# Reshaping a nanobody against a zinc ribbon protein

The starting design is a 119-residue nanobody that sits against its target through CDR2 and CDR3. The target is a putative zinc ribbon domain-containing protein from unclassified Bacteroidota, possibly just one domain of it.

Target sequence: MEKQICQSCGITLTEENKGLNADKSQNEEYCHYCFNYGEFTEPKMTLDLQIKKLSEMAISNFNLSEDEALTMAKKTLPKLKRWQH

Starting nanobody: QVQLVESGGGLVQAGGTLKLSCAASGSSVRNLGMAWYRQAPGKQRELVASINTRGNILYADSVKGRFTISKDNAENTLYLRMNSLKPEDTAVYYCKALTIENDLMAEYWGQGTQVTVSS

Here is the predicted structure of the unmutated complex.
Amino acid sequence: MEKQICQSCGITLTEENKGLNADKSQNEEYCHYCFNYGEFTEPKMTLDLQIKKLSEMAISNFNLSEDEALTMAKKTLPKLKRWQH
Amino acid sequence: QVQLVESGGGLVQAGGTLKLSCAASGSSVRNLGMAWYRQAPGKQRELVASINTRGNILYADSVKGRFTISKDNAENTLYLRMNSLKPEDTAVYYCKALTIENDLMAEYWGQGTQVTVSS
């Protein structure tokens, strides 16, 4: 079964962390940390900043080197819908 | 899949002590970044304490010196020992875990345990 991931930050989507559309229905592409009530919570976020943010979270929570965390983020995030085109 | 089950909540008088447990299954707690959060009625969920996979610990200022977070790898359980409880500590307490699987970050939450501190 293919896992759904937030198309902005890359976290795995669950029934509890999905964002909301403007009509308060669940959004199936973005988590509530990135998207709520039909709008991005950080509309000026960039791919480079999102890479830095994910890398810092991985370093602080896990036993990853800076290079390992950046490699993970640079492998995952550019493919996401928000950051394409 | 990681599952988290909290226990140990209850009703206690101000000044009392409680110890919360979060039993994990599906992964070893040594490989999880873990935390306790709490949510009081009408408030946003807030971080109480965290412990990363290296063993580094952070506490919210409101609980420093009163609460202690710890892991037990043998029991695969996260703990929160709460001393000198105040009515302001009344909340549902949630266990959170973070994993990295195949370069994807995933979060897991327990269902929560109620802590009520009477004055």

CDR2 lies along target residues Ser60 to Asn63, while CDR3 spans a helical surface and neighbouring loops. Numbering is sequential along each chain, with no antibody scheme. However plausible they look, all structures and binding effects here are computed, not measured.

Each trial alters the incumbent, the best design so far. Changed residues belong to the nanobody, and the residues they touch belong to the target.

## Trial 1: p.Arg54Ser + p.Thr99Leu + p.Tyr108Trp

Arg54 in CDR2 rests against target Asn63. In CDR3, Thr99 grazes Phe62 and Tyr108 has no lasting partner. What follows from shrinking the first and enlarging the others?

Result: The prediction is about level, and the incumbent stays. Ser54 adds a hydrogen bond to Asn63, the larger residues gain nothing, and nanobody Glu101 loses its salt bridge to Lys3. Small effects may cancel.

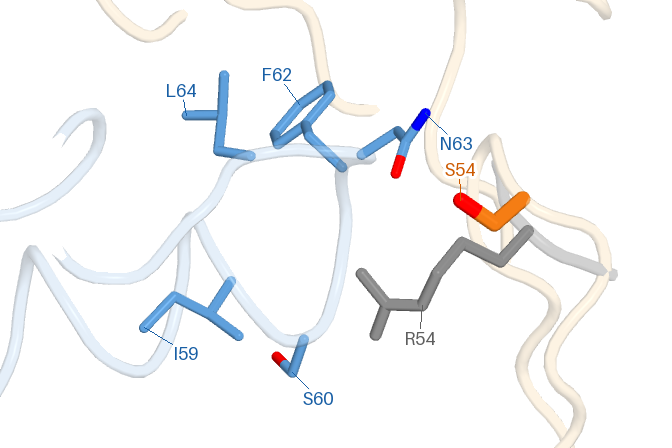
Close-up of p.Arg54Ser near target Ser60, Phe62 and Asn63, with the old side chain gray, the new one orange and target residues blue. Throughout, dashed lines are the polar contacts of just the one model drawn; a bond that most other predictions lack is treated as absent in the text.

## Trial 2: p.Gly33Met + p.Arg54Gln + p.Thr99Phe + p.Glu107Phe

Gly33 in CDR1 skims Asn61 and Phe62, Arg54 meets Asn63, and Thr99 grazes Phe62. Glu107 in CDR3 touches Ile11 and hydrogen-bonds to target Asn17 and Tyr33. How does a more hydrophobic set fare?

Result: A large predicted loss, with no reliable placement on the target. Phenylalanine cannot reproduce the glutamate's hydrogen bonds, and methionine may crowd position 33.

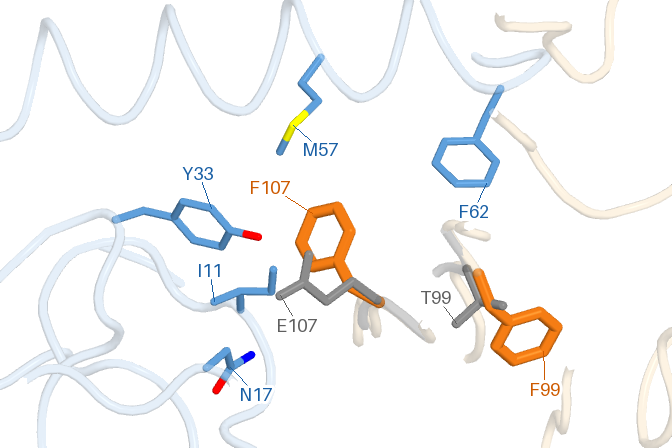
p.Glu107Phe and p.Thr99Phe, laid onto the incumbent's pose, with target Asn17, Tyr33 and Phe62.

## Trial 3: p.Asn52Asp + p.Leu104Tyr + p.Glu107Ile + p.Tyr108Lys

Asn52 in CDR2 hydrogen-bonds to the Ser60 backbone, Leu104 in CDR3 leans on Ile5, Glu107 bonds to Asn17 and Tyr33, and Tyr108 is free. What happens when all are replaced?

Result: The variant comes out far behind in the prediction, its position uncertain. Aspartate lacks asparagine's hydrogen-bond donor and isoleucine has no polar tip, so either could contribute.

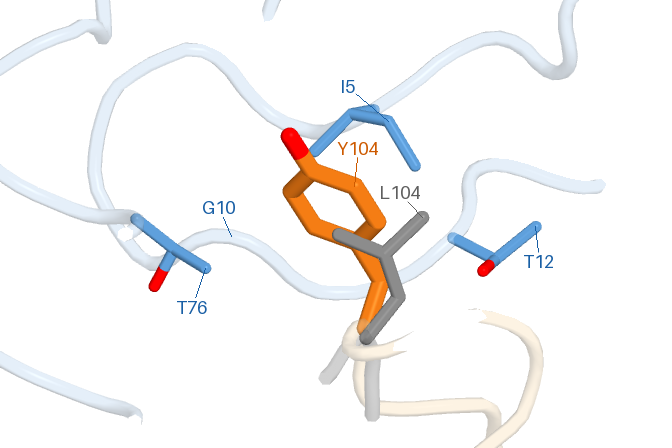
p.Leu104Tyr beside target Ile5, Gly10, Thr12 and Thr76.

## Trial 4: p.Ile100Thr + p.Asp103Ser

In CDR3, Ile100 contacts Phe62 and Met72. Asp103 touches Met72, forms a salt bridge with Lys75 and makes a backbone hydrogen bond to Thr76. How do small hydroxyl side chains compare?

Result: They bring a predicted loss. Both positions leave Met72, and the salt bridges to Lys75 and Lys3 disappear. Reduced hydrophobic cover and lost charge pairing are both plausible causes.

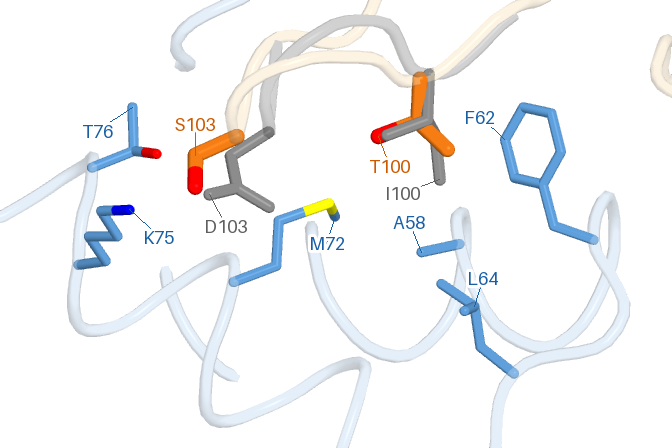
p.Ile100Thr and p.Asp103Ser with target Phe62, Met72, Lys75 and Thr76.

## Trial 5: p.Thr53Val + p.Thr99Ser + p.Ile100Leu + p.Met105Phe

Thr53 in CDR2 touches Phe62 and bonds to the Asn61 and Asn63 backbones. Thr99 grazes Phe62, and Ile100 meets Phe62 and Met72. Met105 in CDR3 covers target Leu54, Met57 and Ala58, its backbone bonded to Thr12. What does reshaping these side chains do?

Result: This design comes out ahead in the prediction and becomes the incumbent. Phe105 keeps the old contacts and reaches Phe62 and Met72, while Leu100 adds Leu64. Fuller coverage of this hydrophobic patch probably outweighs losing the Asn63 backbone bond and the Lys3 salt bridge, though no change is isolated.

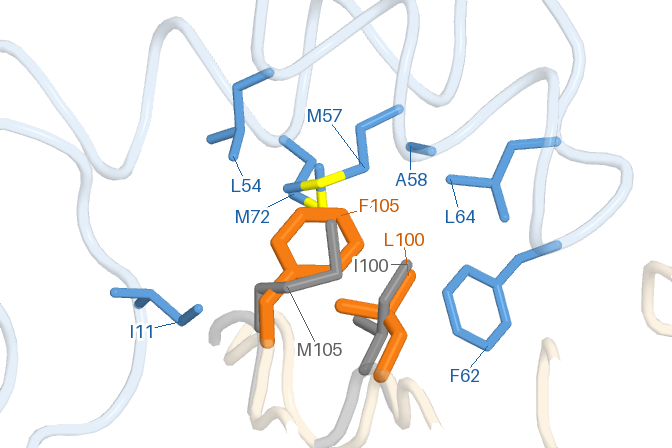
p.Met105Phe and p.Ile100Leu among target Leu54, Met57, Phe62, Leu64 and Met72.

## Trial 6: p.Leu98Gln

Leu98 in CDR3 lies against Met57, Asn61 and Phe62. How does an amide compare?

Result: Glutamine comes out behind in the prediction. It hydrogen-bonds to Asn61 but gives up leucine's packing, and nanobody Leu104 leaves Ile5. The new bond apparently cannot repay the lost nonpolar contact.

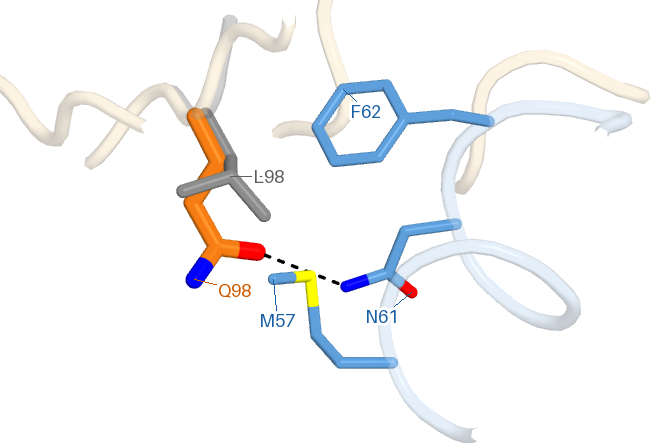
p.Leu98Gln with target Met57, Asn61 and Phe62.

## Trial 7: p.Phe105Met + p.Glu107Thr

Phe105 fills the hydrophobic patch, and Glu107 bonds to Asn17 and Tyr33. What comes of restoring methionine while shortening residue 107?

Result: The predicted loss is large, and no dependable complex emerges. The starting design docks with Met105, so suspicion falls mainly on threonine, probably too short to reach the glutamate's partners.

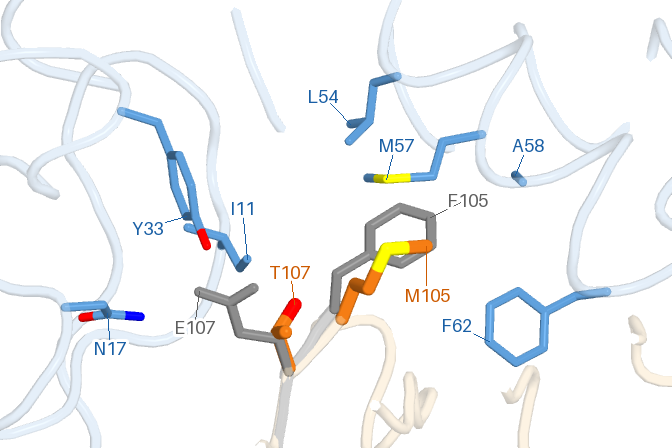
p.Phe105Met and p.Glu107Thr, overlaid on the incumbent's pose, with target Asn17, Tyr33, Met57 and Phe62.

## Trial 8: p.Val53Met + p.Ser99His + p.Leu104Ile

Val53 touches Phe62 and pairs backbones with Asn61, Ser99 brushes Phe62, and Leu104 meets Ile5. Do different shapes matter here?

Result: There is a predicted loss. The new residues keep the same partners, so the contacts do not explain it.

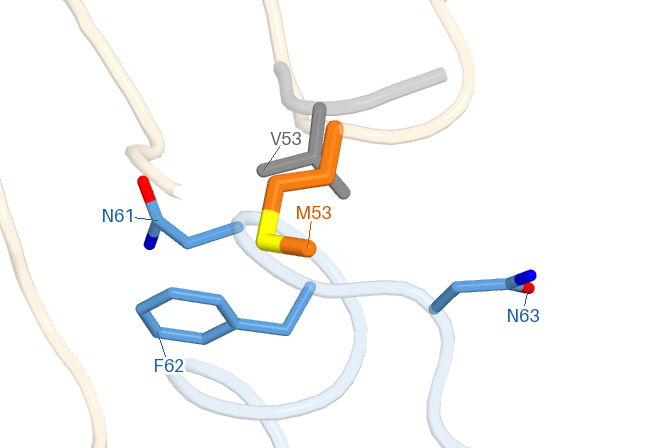
p.Val53Met beside target Asn61, Phe62 and Asn63.

## Trial 9: p.Leu98Tyr + p.Ser99Arg + p.Leu104Val + p.Phe105Leu

Leu98 and Phe105 share Met57 and Phe62, Ser99 brushes Phe62, and Leu104 meets Ile5. What if bulk shifts toward positions 98 and 99?

Result: The design lands far behind in the prediction, without a trustworthy binding mode. Tyr98 may crowd the patch while Leu105 underfills it.

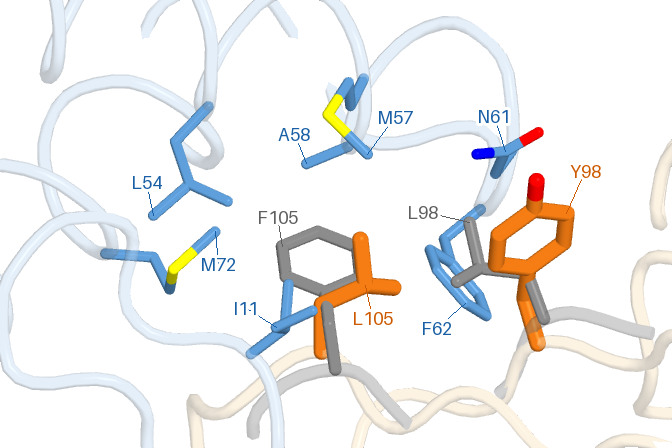
p.Phe105Leu and p.Leu98Tyr near target Leu54, Met57, Asn61 and Phe62.

## Trial 10: p.Asn31Arg + p.Ala106Ser

Asn31 in CDR1 only skims Phe62, as Ala106 in CDR3 does Thr12. What do a charge and a hydroxyl contribute?

Result: A predicted gain makes this the incumbent. Ser106 hydrogen-bonds to Thr12, beside the backbone bonds from residue 105. Arg31 stays marginal, so serine is the likelier contributor.

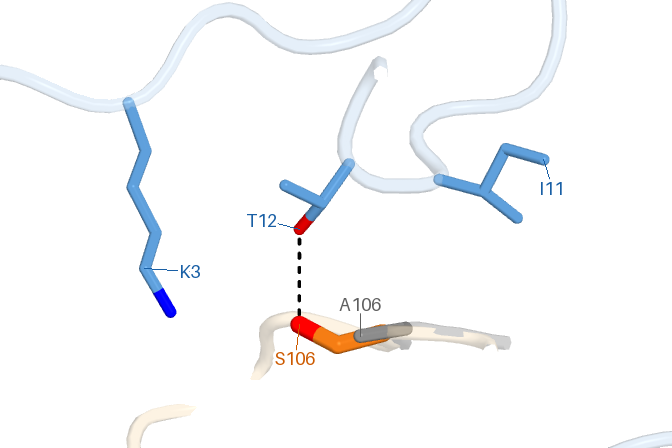
p.Ala106Ser with target Lys3, Ile11 and Thr12.

## Trial 11: p.Arg54Tyr + p.Asp103Lys + p.Phe105Leu + p.Ser106Val

Arg54 now hydrogen-bonds to Asn63, Asp103 pairs with Lys75, Phe105 fills the patch, and Ser106 bonds to Thr12. How does this combination, including a charge reversal, fare?

Result: It suffers a large predicted loss and cannot be placed reliably. Lys103 may repel Lys75, Val106 lacks the hydroxyl, and Leu105 offers less surface.

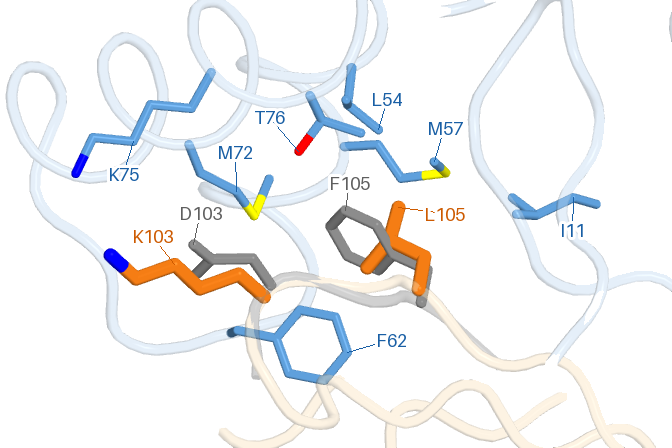
p.Phe105Leu and p.Asp103Lys with target Met57, Phe62, Met72 and Lys75.

## Trial 12: p.Arg54His + p.Ser99Lys + p.Leu100Val + p.Phe105Tyr

Arg54 bonds to Asn63 and Ser99 brushes Phe62. Leu100 and Phe105 both contact Phe62 and Met72. What follows when the changes include a shorter residue 100 and a hydroxyl on the ring?

Result: The variant comes out far behind in the prediction. Tyr105 leaves Ala58, Phe62 and Met72, hydrogen-bonding instead to the Cys9 and Ile11 backbones. Val100 loses Leu64 and Met72, and nanobody Val53 loses its backbone bond to Asn61. The hydroxyl may draw the ring away from the patch just as valine uncovers it.

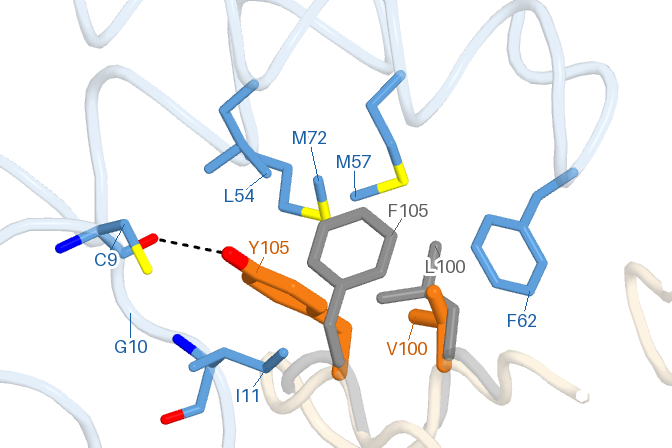
p.Phe105Tyr and p.Leu100Val with target Cys9, Ile11, Phe62 and Met72.

## Trial 13: p.Gly33Ala + p.Leu58Asp + p.Asn102Asp

Gly33 skims Asn61 and Phe62. Neither Leu58 in CDR2 nor Asn102 in CDR3 has a lasting partner. What do a methyl group and two acids do?

Result: They come out ahead in the prediction and are carried forward. Ala33 settles against Asn61 and Phe62, plausibly filling a small gap. The aspartates make no steady contact, though longer-range charge effects remain possible.

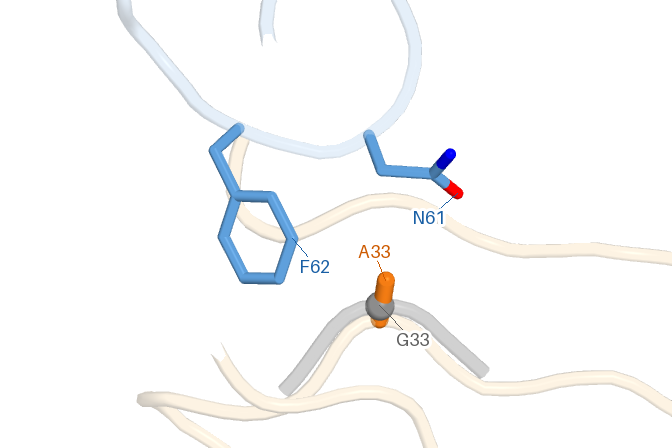
p.Gly33Ala beside target Asn61 and Phe62.

## Trial 14: p.Arg54Phe + p.Leu98Phe + p.Ser106Gly + p.Glu107Arg

Arg54 bonds to Asn63, Leu98 lies against Met57, Asn61 and Phe62, Ser106 bonds to Thr12, and Glu107 to Asn17 and Tyr33. How do rings, a glycine and a reversed charge compare?

Result: A large predicted loss leaves the docking unresolved. Several hydrogen-bonding groups are removed or altered together, and Phe98 may be too bulky.

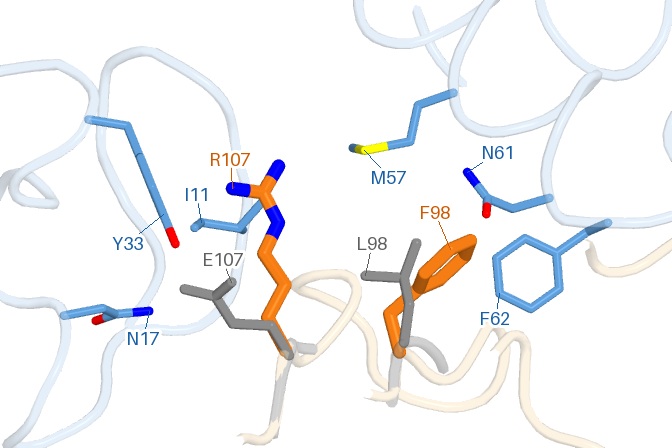
p.Leu98Phe and p.Glu107Arg, placed on the incumbent's pose, with target Asn17, Tyr33, Met57 and Phe62.

## Trial 15: p.Arg54Ser

Arg54 rests against Asn63 and hydrogen-bonds to it. What does serine do on its own?

Result: Serine yields a predicted gain and joins the incumbent. It keeps the hydrogen bond, perhaps without the cost of ordering a long, flexible side chain. Its level showing in trial 1 involves other changes and a different background.

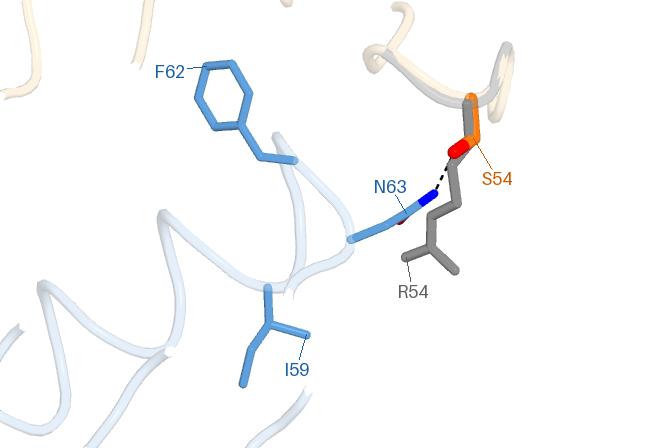
p.Arg54Ser near target Ile59, Phe62 and Asn63.

## Trial 16: p.Ser54Asp + p.Leu100Thr + p.Phe105Pro + p.Glu107Arg

Ser54 bonds to Asn63, Leu100 and Phe105 cover the patch, and Glu107 bonds to Asn17 and Tyr33. What happens with this set, including a proline in CDR3?

Result: It falls far behind in the prediction, with no credible placement. Proline lacks a backbone NH to offer Thr12, threonine supplies less hydrophobic surface, and arginine reverses the charge at 107. Any could contribute.

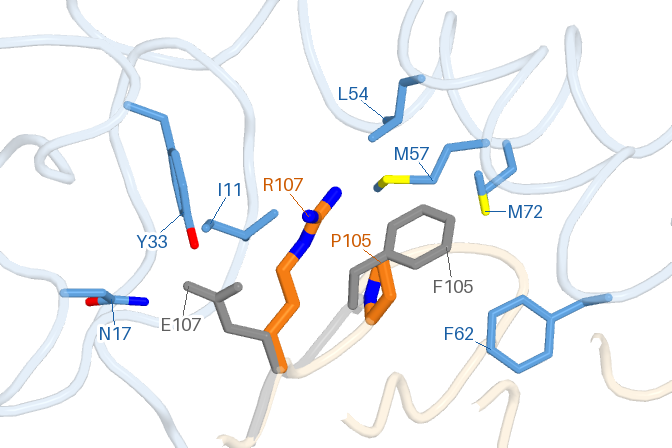
p.Phe105Pro and p.Glu107Arg, superposed on the incumbent's pose, with target Asn17, Tyr33, Met57 and Phe62.

## The final design and what the target favors

The best design comes from trial 15, retains the changes of trials 5, 10 and 13, and comes out far ahead of the start in the prediction, with a confidently modelled interface.

Final nanobody: QVQLVESGGGLVQAGGTLKLSCAASGSSVRRLAMAWYRQAPGKQRELVASINVSGNIDYADSVKGRFTISKDNAENTLYLRMNSLKPEDTAVYYCKALSLEDDLFSEYWGQGTQVTVSS

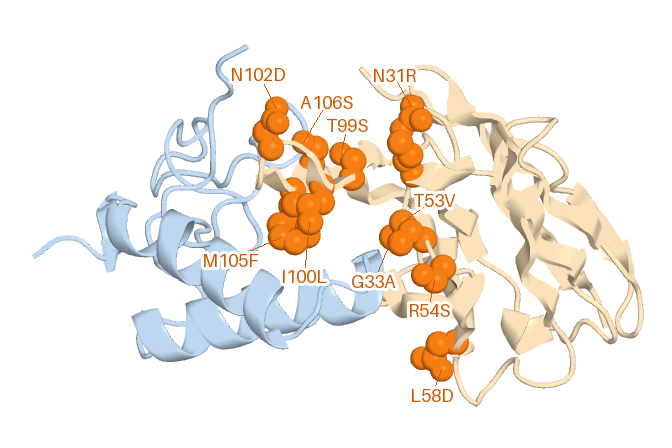
The whole final complex, with the target pale blue, the nanobody pale orange and side chains that differ from the start as orange spheres.

The predictions favor a hydrophobic centre of nanobody Leu98, Leu100 and Phe105 over target Leu54, Met57, Ala58, Phe62, Leu64 and Met72. Nanobody Ala33 and Val53 border it, and Leu104 covers target Ile5.

Around this centre they favor well-placed polar groups on the nanobody: Asn52 and Ser54 toward target Ser60 and Asn63, Ser106 toward Thr12, and Glu107 toward Asn17 and Tyr33. The backbones at 53 and 105 pair with target Asn61 and Thr12. Asp103 seems worth keeping, although its salt bridge to Lys75 is absent from the final model.

They disfavor glutamine at 98 and, on evidence from combined changes, smaller or more polar residues at 100 and 105. Every variant replacing Glu107 loses its reliable placement, so although that change is never isolated, the predictions favor leaving the glutamate alone.